# An antibody Fv against a Micromonospora malectin domain protein

The target was a malectin domain-containing carbohydrate-binding protein from Micromonospora, and the sequence used may represent a single domain.

Target sequence: MGLRRRQDACHEADIAGTQDDALFRTQRTGETFSYVFKNAPAGTYRIGLDFAEIEKVKAGKRAFDVLAGGKVLLYDHDVQAKVGALTADLNTVIVEHTGGDLKIELRREKGEGDPILNALKVQQDPRL

Starting Fv: VH: QVQLQESGPGLVAPSQSLSITCTVSGFSHINFHMNWVRQPPGKGLEWLGMIFGDTQKKYNSALKSRLSISKDNSKSQVFLKMNSLHTDDTARYYCARTKTIKGVYWGQGTTLTVSS VL: DIVLTQSPASLSASVGETVTITCRASGNVNGDAAWYQQKQGKSPQLLVYYSKRLADGVPSRFSGSGSGTQYSLKINSLQPDDFGSYYCQHYYIYPQTFGGGTKLEIK

Predicted complex (target, then binder):
């Protein structure tokens, strides 16, 4: 009797729009969650936010905000409505940071499906 | 079912302050995003600001020194306050819920005239 | 702030014609663009969101397209009820902004 997994079939489906299918078959989720980059220098940051809707929820059922340091990076983001299920949704946002902790937060309104995130990329612009 | 109704003073003198109330009905939750938008006569739409659920507020960059958005959950009301009024602030003022997928709801708007 | 420039500012067309209104953003809005219709004396009504997804109840003769900094609203087979003003909006980053509007007049 082999090990039994409770993952749905979406974990093993191909993800359109990316060459990194394995990255988009698993993801972070929860009612609200955040990533904190301690003592980030002041400057311009390029923030990559990559999603895939792998649970096959309908448009309108999972919508959430993404924030950084009080700025809204993505407003009312619904991956299913924007790109469709099992499809990579790649986003890059440029922010100016004044120094100190850089917090990337994902959160939903009450009654929404929980936020998702497959990859977070934070890159300081190397310019002067 | 969701309804938004703005109410305000109608006519105000320059340099005074404005308070406009948005009353919300038909929601089971008060914790939602709410925007304020204005439209001067014969002109386009101008976003004024937003309150995100209970916790965060954002304002139009050019107007933020004069704007304040707040809410009273017990009354299902959202407030726009603006100080130091100019005649150029004459416009129709709207509140709007802008959750793009669960419907976008606009109030009918309330007209503010700033005149001596 | 991202500035949206709509073109044209005004437009006249006959019933049955097809028209296109454009919206250029001063920076990437990554498909987070909407189109509103406003008839005289009325509140704005959502037509399109996520650049191309029709809002519920909007006739299929309306369509949106675009990506990055360039977005368009196309209205096929104009009806008398289509005249009014049209606004693009982005909601990618704050502050959200509207385009200057396009007034559509039916000949």
């Amino acid at each position: 009797m082999g090990l039994r997994r409770r993952q749905d079939a979406c974990h093993e489906a191909d993800i359109a729009g990316t060459q990194d299918d394995a990255l988009f078959r698993t993801q972070r989720t929860g009612e609200t969650f955040s990533y904190v980059f301690k003592n980030a220098p002041a400057g311009t940051y390029r923030i990559g936010l990559d999603f895939a809707e792998i649970e096959k929820v309908k448009a309108g059922k999972r919508a959430f905000d993404v924030l950084a340091g009080g700025k809204v990076l993505l407003y009312d983001h619904d991956v299913q409505a924007k790109v469709g299920a099992l499809t990579a949704d790649l986003n890059t946002v440029i922010v100016e940071h004044t120094g100190g902790d850089l917090k990337i937060e994902l959160r939903r309104e009450k009654g929404e499906g929980d936020p998702i995130l497959n990859a977070l990329k934070v890159q300081q612009d190397p310019r002067l | 079912q969701v309804q938004l109704q703005e109410s305000g003073p109608g006519l105000v003198a320059p340099s005074q302050s404005l308070s406009i109330t948005c009353t919300v009905s038909g929601f089971s939750h008060i914790n939602f995003h709410m925007n304020w938008v204005r439209q001067p006569p014969g002109k386009g739409l101008e976003w004024l600001g937003m309150i995100f659920g209970d916790t965060q507020k954002k304002y139009n960059s050019a107007l933020k020194s004069r704007l304040s958005i707040s809410k009273d959950n017990s009354k299902s009301q959202v407030f726009l306050k603006m100080n130091s009024l100019h005649t150029d602030d004459t416009a129709r003022y709207y509140c709007a819920r802008t959750k793009t997928i669960k419907g976008v709801y606009w109030g009918q708007g309330t007209t503010l005239t700033v005149s001596s | 702030d991202i500035v949206l420039t709509q073109s044209p500012a005004s437009l006249s067309a006959s019933v049955g014609e097809t028209v296109t209104i454009t919206c250029r953003a001063s920076g990437n809005v990554n498909g987070d663009a909407a189109w509103y219709q406003q008839k005289q004396g009325k509140s704005p009504q959502l037509l399109v969101y996520y650049s191309k997804r029709l809002a519920d109840g909007v006739p299929s003769r309306f369509s949106g397209s675009g990506s990055g900094t360039q977005y368009s609203l196309k209205i096929n087979s104009l009806q008398p009820d289509d005249f009014g003003s049209y606004y693009c909006q982005h909601y990618y980053i704050y502050p959200q902004t509207f385009g200057g509007g396009t007034k559509l007049e039916i000949k």

The site centred on a loop carrying Tyr75 and Asp76, near the acidic Asp65, Glu109 and Glu112. Beside it lay strands bearing Val72, Leu74, Asn91 and Thr92, and a short helix with Ala81 and Lys82.

All structures and outcomes here came from computational prediction, not from experiment. Binder residues are prefixed H: (heavy chain) or L: (light chain) and numbered sequentially along each chain; target residues have no prefix. Each candidate was made from the current lead and compared with it.

## The heavy chain at the acidic patch

The first candidate carried H:Gly53Arg, at a CDR-H2 glycine with no steady target contact. The edit was predicted to be favorable for binding and gave a new lead. The pose shifted, and the arginine formed salt bridges with Asp65, Asp76 and Glu109 while packing on Tyr75. A long, positive side chain probably suited this cluster of carboxylates.

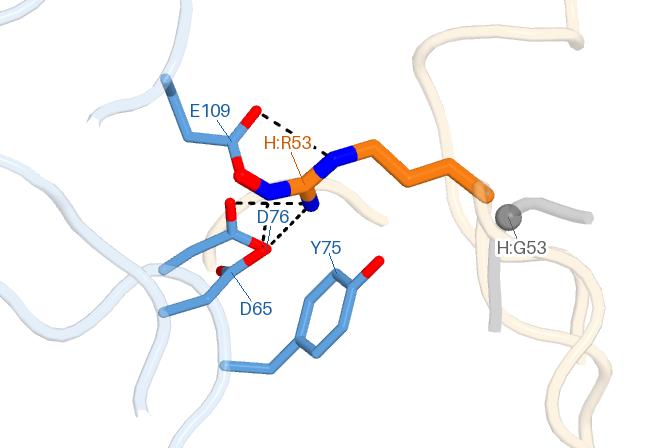
H:Gly53Arg near Asp65, Tyr75, Asp76 and Glu109, with the old binder laid onto the new pose, the old side chain gray, the new one orange and target residues blue. The close-ups each come from a single predicted structure, whose polar contacts are dashed; the text goes by what most predictions agree on, which may be fewer bonds.

H:His33Ile replaced a CDR-H1 histidine that packed on Tyr75 and hydrogen-bonded to Asp76. Carrying it, the binder was expected to attach far less firmly. No reliable pose emerged, but isoleucine cannot hydrogen-bond through its side chain and was probably a poor neighbour for Asp76.

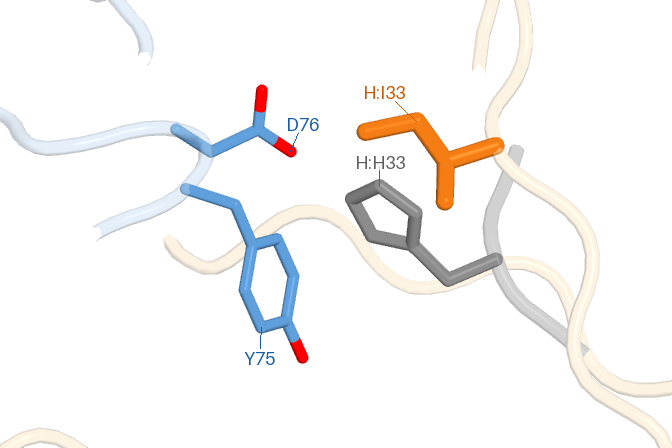
H:His33Ile beside Tyr75 and Asp76.

## The CDR3 loops

L:Tyr92Ile removed a tyrosine that hydrogen-bonded to the Thr92 backbone. Given this edit, the model expected improved binding, and it was carried forward. The isoleucine only grazed Leu73 and Leu74, while L:Asn30 gained contacts with Asn91 and Thr92. Removing the large ring may have let CDR-L1 settle against that strand.

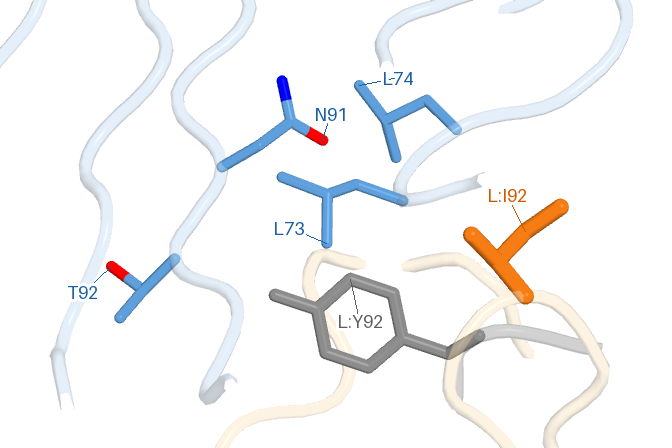
L:Tyr92Ile with Leu73, Leu74, Asn91 and Thr92.

H:Lys99Trp changed a lysine that packed on Asp76 and formed a salt bridge with Glu109. It was computed to be favorable for binding and joined the lead. The tryptophan hardly touched Asp76, but H:Met50 gained packing on Tyr75, and H:Phe52 and H:Gln56 engaged Val72. The benefit was probably indirect, and H:Arg53 may have made the lysine's charge redundant.

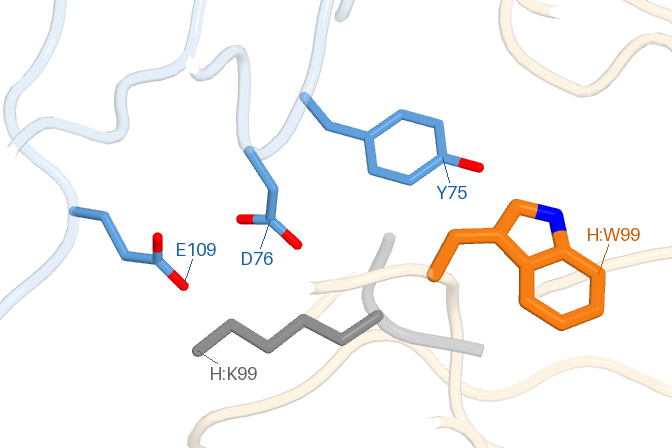
H:Lys99Trp near Tyr75, Asp76 and Glu109.

L:Ile92Leu altered the isoleucine, which by now packed on Leu74 and Tyr75. With leucine, predicted attachment was far less firm. Only its Tyr75 contact remained, and the backbone of L:Tyr91 lost its hydrogen bond to Tyr75. As the two residues are isomers, the position of the branch probably mattered.

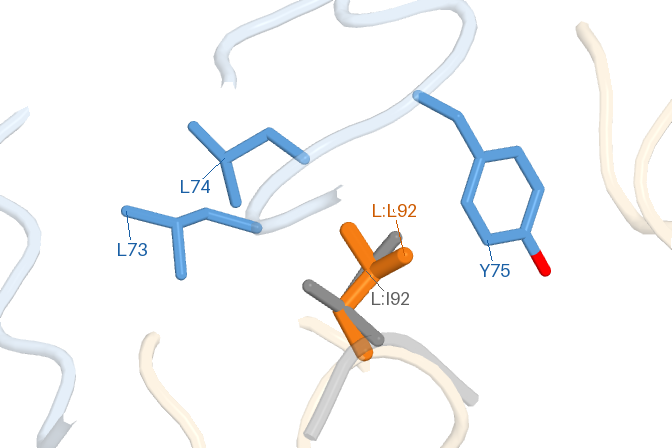
L:Ile92Leu alongside Leu73, Leu74 and Tyr75.

## The flanks of the site

L:Tyr50Asn replaced a CDR-L2 tyrosine that hydrogen-bonded to the backbones of Asp76 and Asp78 and packed on Ala81 and Lys82. The model expected greatly diminished binding. It could not place the binder with confidence; asparagine was presumably too short to span loop and helix as the tyrosine had.

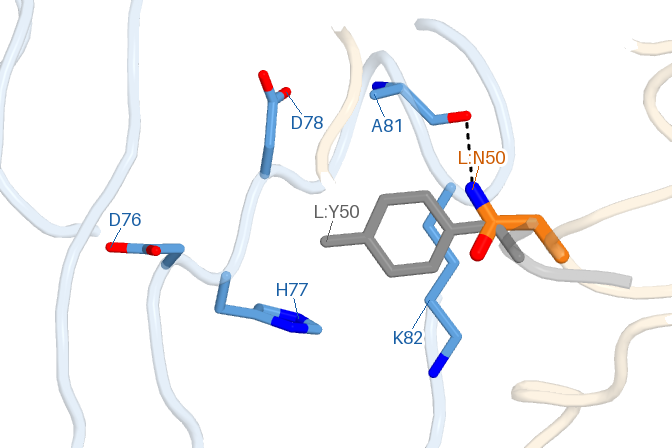
L:Tyr50Asn with Asp76, His77, Asp78, Ala81 and Lys82.

L:Asn30Ser shortened an asparagine that packed on Asn91, hydrogen-bonded to the Thr92 backbone and bonded to Lys82 through its own backbone. The edit was predicted to be strongly unfavorable for binding. Serine kept only the Lys82 bond, and L:Tyr91 and L:Ile92 lost their contacts with Tyr75. The asparagine's fit against the strand may have steadied neighbouring CDR-L3.

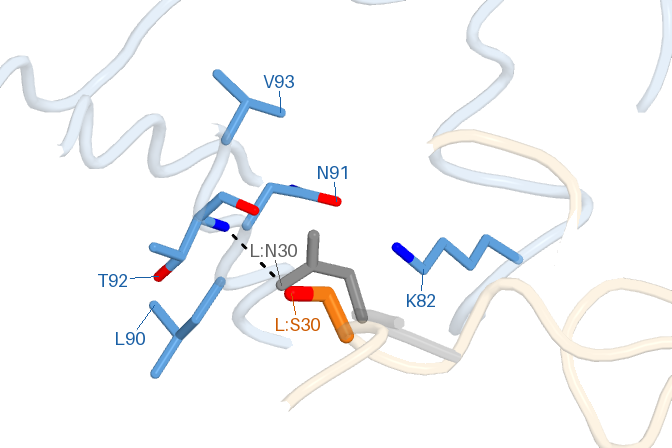
L:Asn30Ser near Lys82, Asn91 and Thr92.

H:Asp54Tyr exchanged an aspartate that formed a salt bridge with Arg107. Carrying it, the binder was expected to attach about as firmly, so the current lead stayed. The tyrosine hydrogen-bonded to Asp65 and packed on Asp65, Leu67, Val72 and Arg107. These gains perhaps just offset the missing salt bridge and the hydrogen bonds lost at H:Gln56 and L:Asn30.

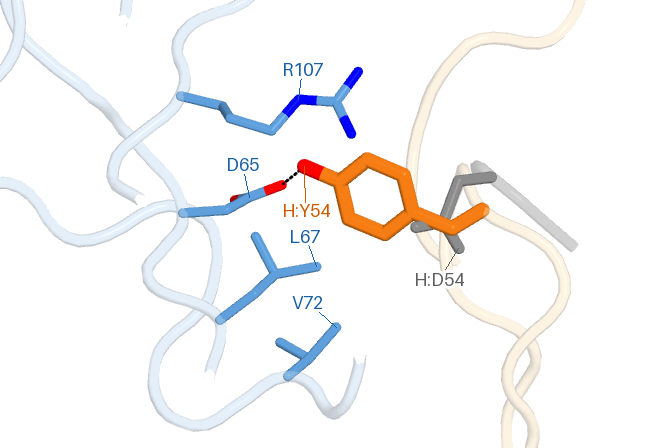
H:Asp54Tyr among Asp65, Leu67, Val72 and Arg107.

## The light chain along the strands and helix

L:Ile92Val trimmed the isoleucine that rested on Leu74 and Tyr75. The model expected diminished binding. Valine merely brushed Leu73 and Leu74, and hydrogen bonds from L:Tyr50 to Asp76 and from L:Tyr91 to Tyr75 disappeared. Taken with tyrosine and leucine, this suggested that the position needed both the length and the beta branch of isoleucine.

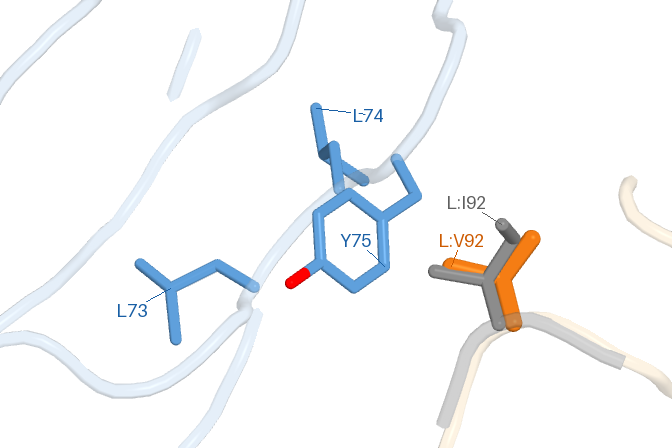
L:Ile92Val beside Leu73, Leu74 and Tyr75.

L:Tyr94His swapped a ring that packed on Tyr75. It was predicted to be favorable for binding and was kept in the lead. Histidine packed on the same residue, so the contacts did not explain the gain.

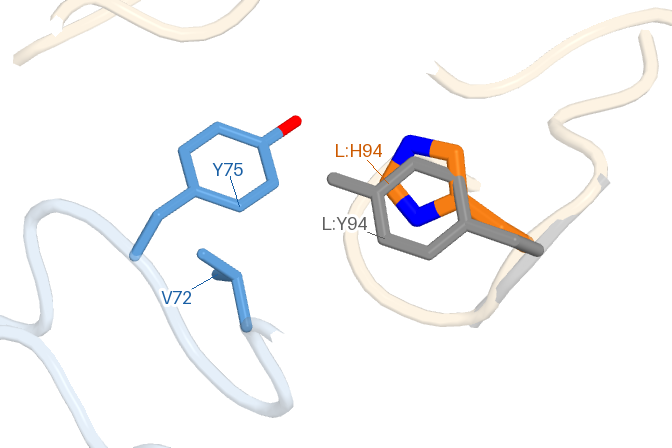
L:Tyr94His near Val72 and Tyr75.

L:Arg53Val replaced a CDR-L2 arginine that packed on Ala81. Modelled attachment was about equally firm, and the edit was not adopted. Valine made only glancing contact with Ala81 and Lys82, suggesting that this position contributed little.

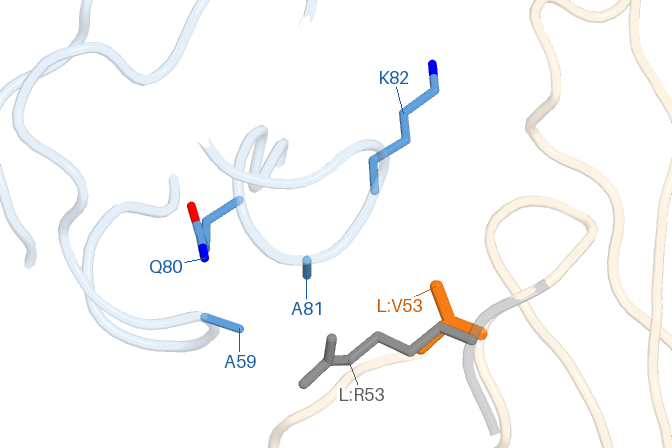
L:Arg53Val with Ala59, Gln80, Ala81 and Lys82.

L:Ile93Val shortened an isoleucine in faint contact with Thr92. Given this edit, the model expected much weaker binding. Valine packed on Val72, Leu73 and Tyr75, but L:Ile92 lost its packing and H:His33 its bond to Asp76. The new contacts may have reflected a less favorable seating of CDR-L3.

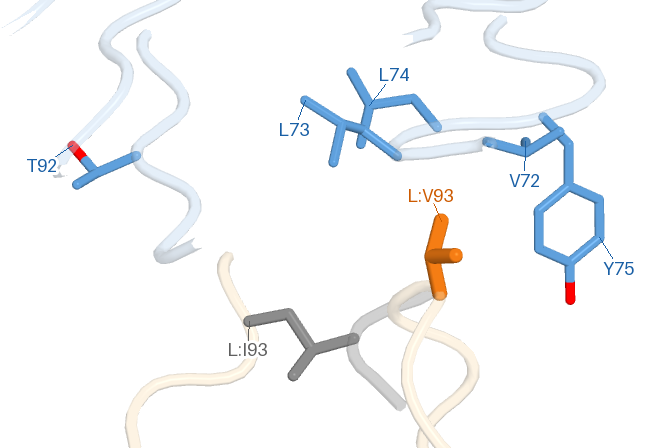
L:Ile93Val with Val72, Leu73, Leu74, Tyr75 and Thr92.

L:Ile93Thr put a polar side chain at the same position, which had only skimmed Thr92. It was computed to be strongly unfavorable for binding. Threonine made no lasting contact. Although H:Trp99 engaged Tyr75, the contacts of H:His33 with Asp76, L:Tyr91 with Tyr75 and L:Ile92 with Leu74 were lost. Both smaller replacements thus suggested that isoleucine's bulk supported the loop.

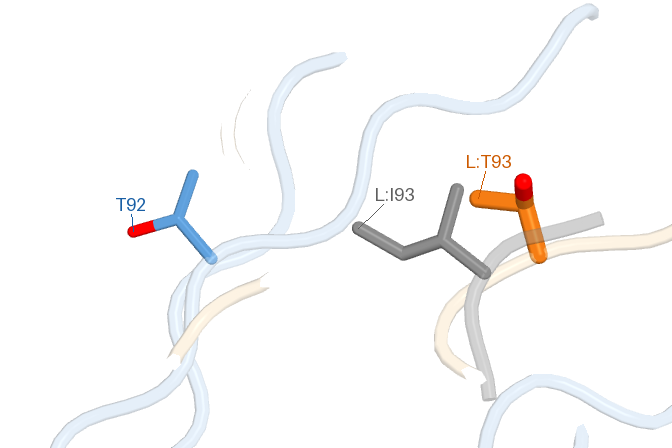
L:Ile93Thr and Thr92.

L:Asn30Lys replaced the asparagine contacting Lys82, Asn91 and Thr92. Carrying it, the binder was predicted to attach far less firmly. Lysine preserved the hydrogen bonds to Lys82 and Thr92 but not the packing on Asn91, and L:Ile92 and L:His94 lost packing on Leu74 and Tyr75, respectively. As with serine, a poorer fit at Asn91 may have unsettled CDR-L3.

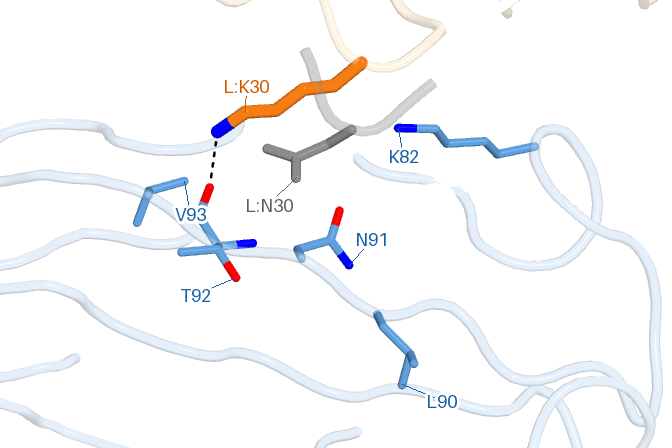
L:Asn30Lys near Lys82, Asn91 and Thr92.

## The interface as a whole

The best design carried H:Gly53Arg/H:Lys99Trp/L:Tyr92Ile/L:Tyr94His. Its predicted binding was far better than that of the starting Fv, and its interface was modelled with confidence.

Final Fv: VH: QVQLQESGPGLVAPSQSLSITCTVSGFSHINFHMNWVRQPPGKGLEWLGMIFRDTQKKYNSALKSRLSISKDNSKSQVFLKMNSLHTDDTARYYCARTWTIKGVYWGQGTTLTVSS VL: DIVLTQSPASLSASVGETVTITCRASGNVNGDAAWYQQKQGKSPQLLVYYSKRLADGVPSRFSGSGSGTQYSLKINSLQPDDFGSYYCQHYIIHPQTFGGGTKLEIK

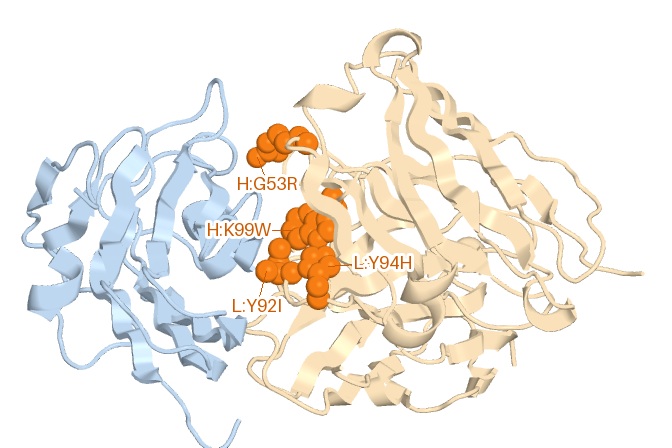
The whole final complex, with the target pale blue, the binder pale orange and side chains that differ from the start as orange spheres.

The predictions favored a binder that surrounded Tyr75 and met the acidic patch with well-placed positive charge. H:Arg53 paired with Asp65, Asp76 and Glu109, while H:His33 offered a polar ring to Tyr75 and Asp76. H:Met50 and H:Phe52 also packed on Tyr75, and H:Lys102 and L:Asp32 paired with Glu112 and Lys82, though none of these was varied. Charge was not needed everywhere: tryptophan was preferred to lysine at H:99.

On the light chain, the predictions favored tyrosine at L:50 to bridge loop and helix, asparagine at L:30 against Asn91 and Thr92, isoleucine at L:92 and L:93, and histidine at L:94. H:54 and L:53 each tolerated a very different side chain. The predictions argued against losing the polar ring at H:33 or L:50, shortening or lengthening L:Asn30, and even conservative swaps of the CDR-L3 isoleucines.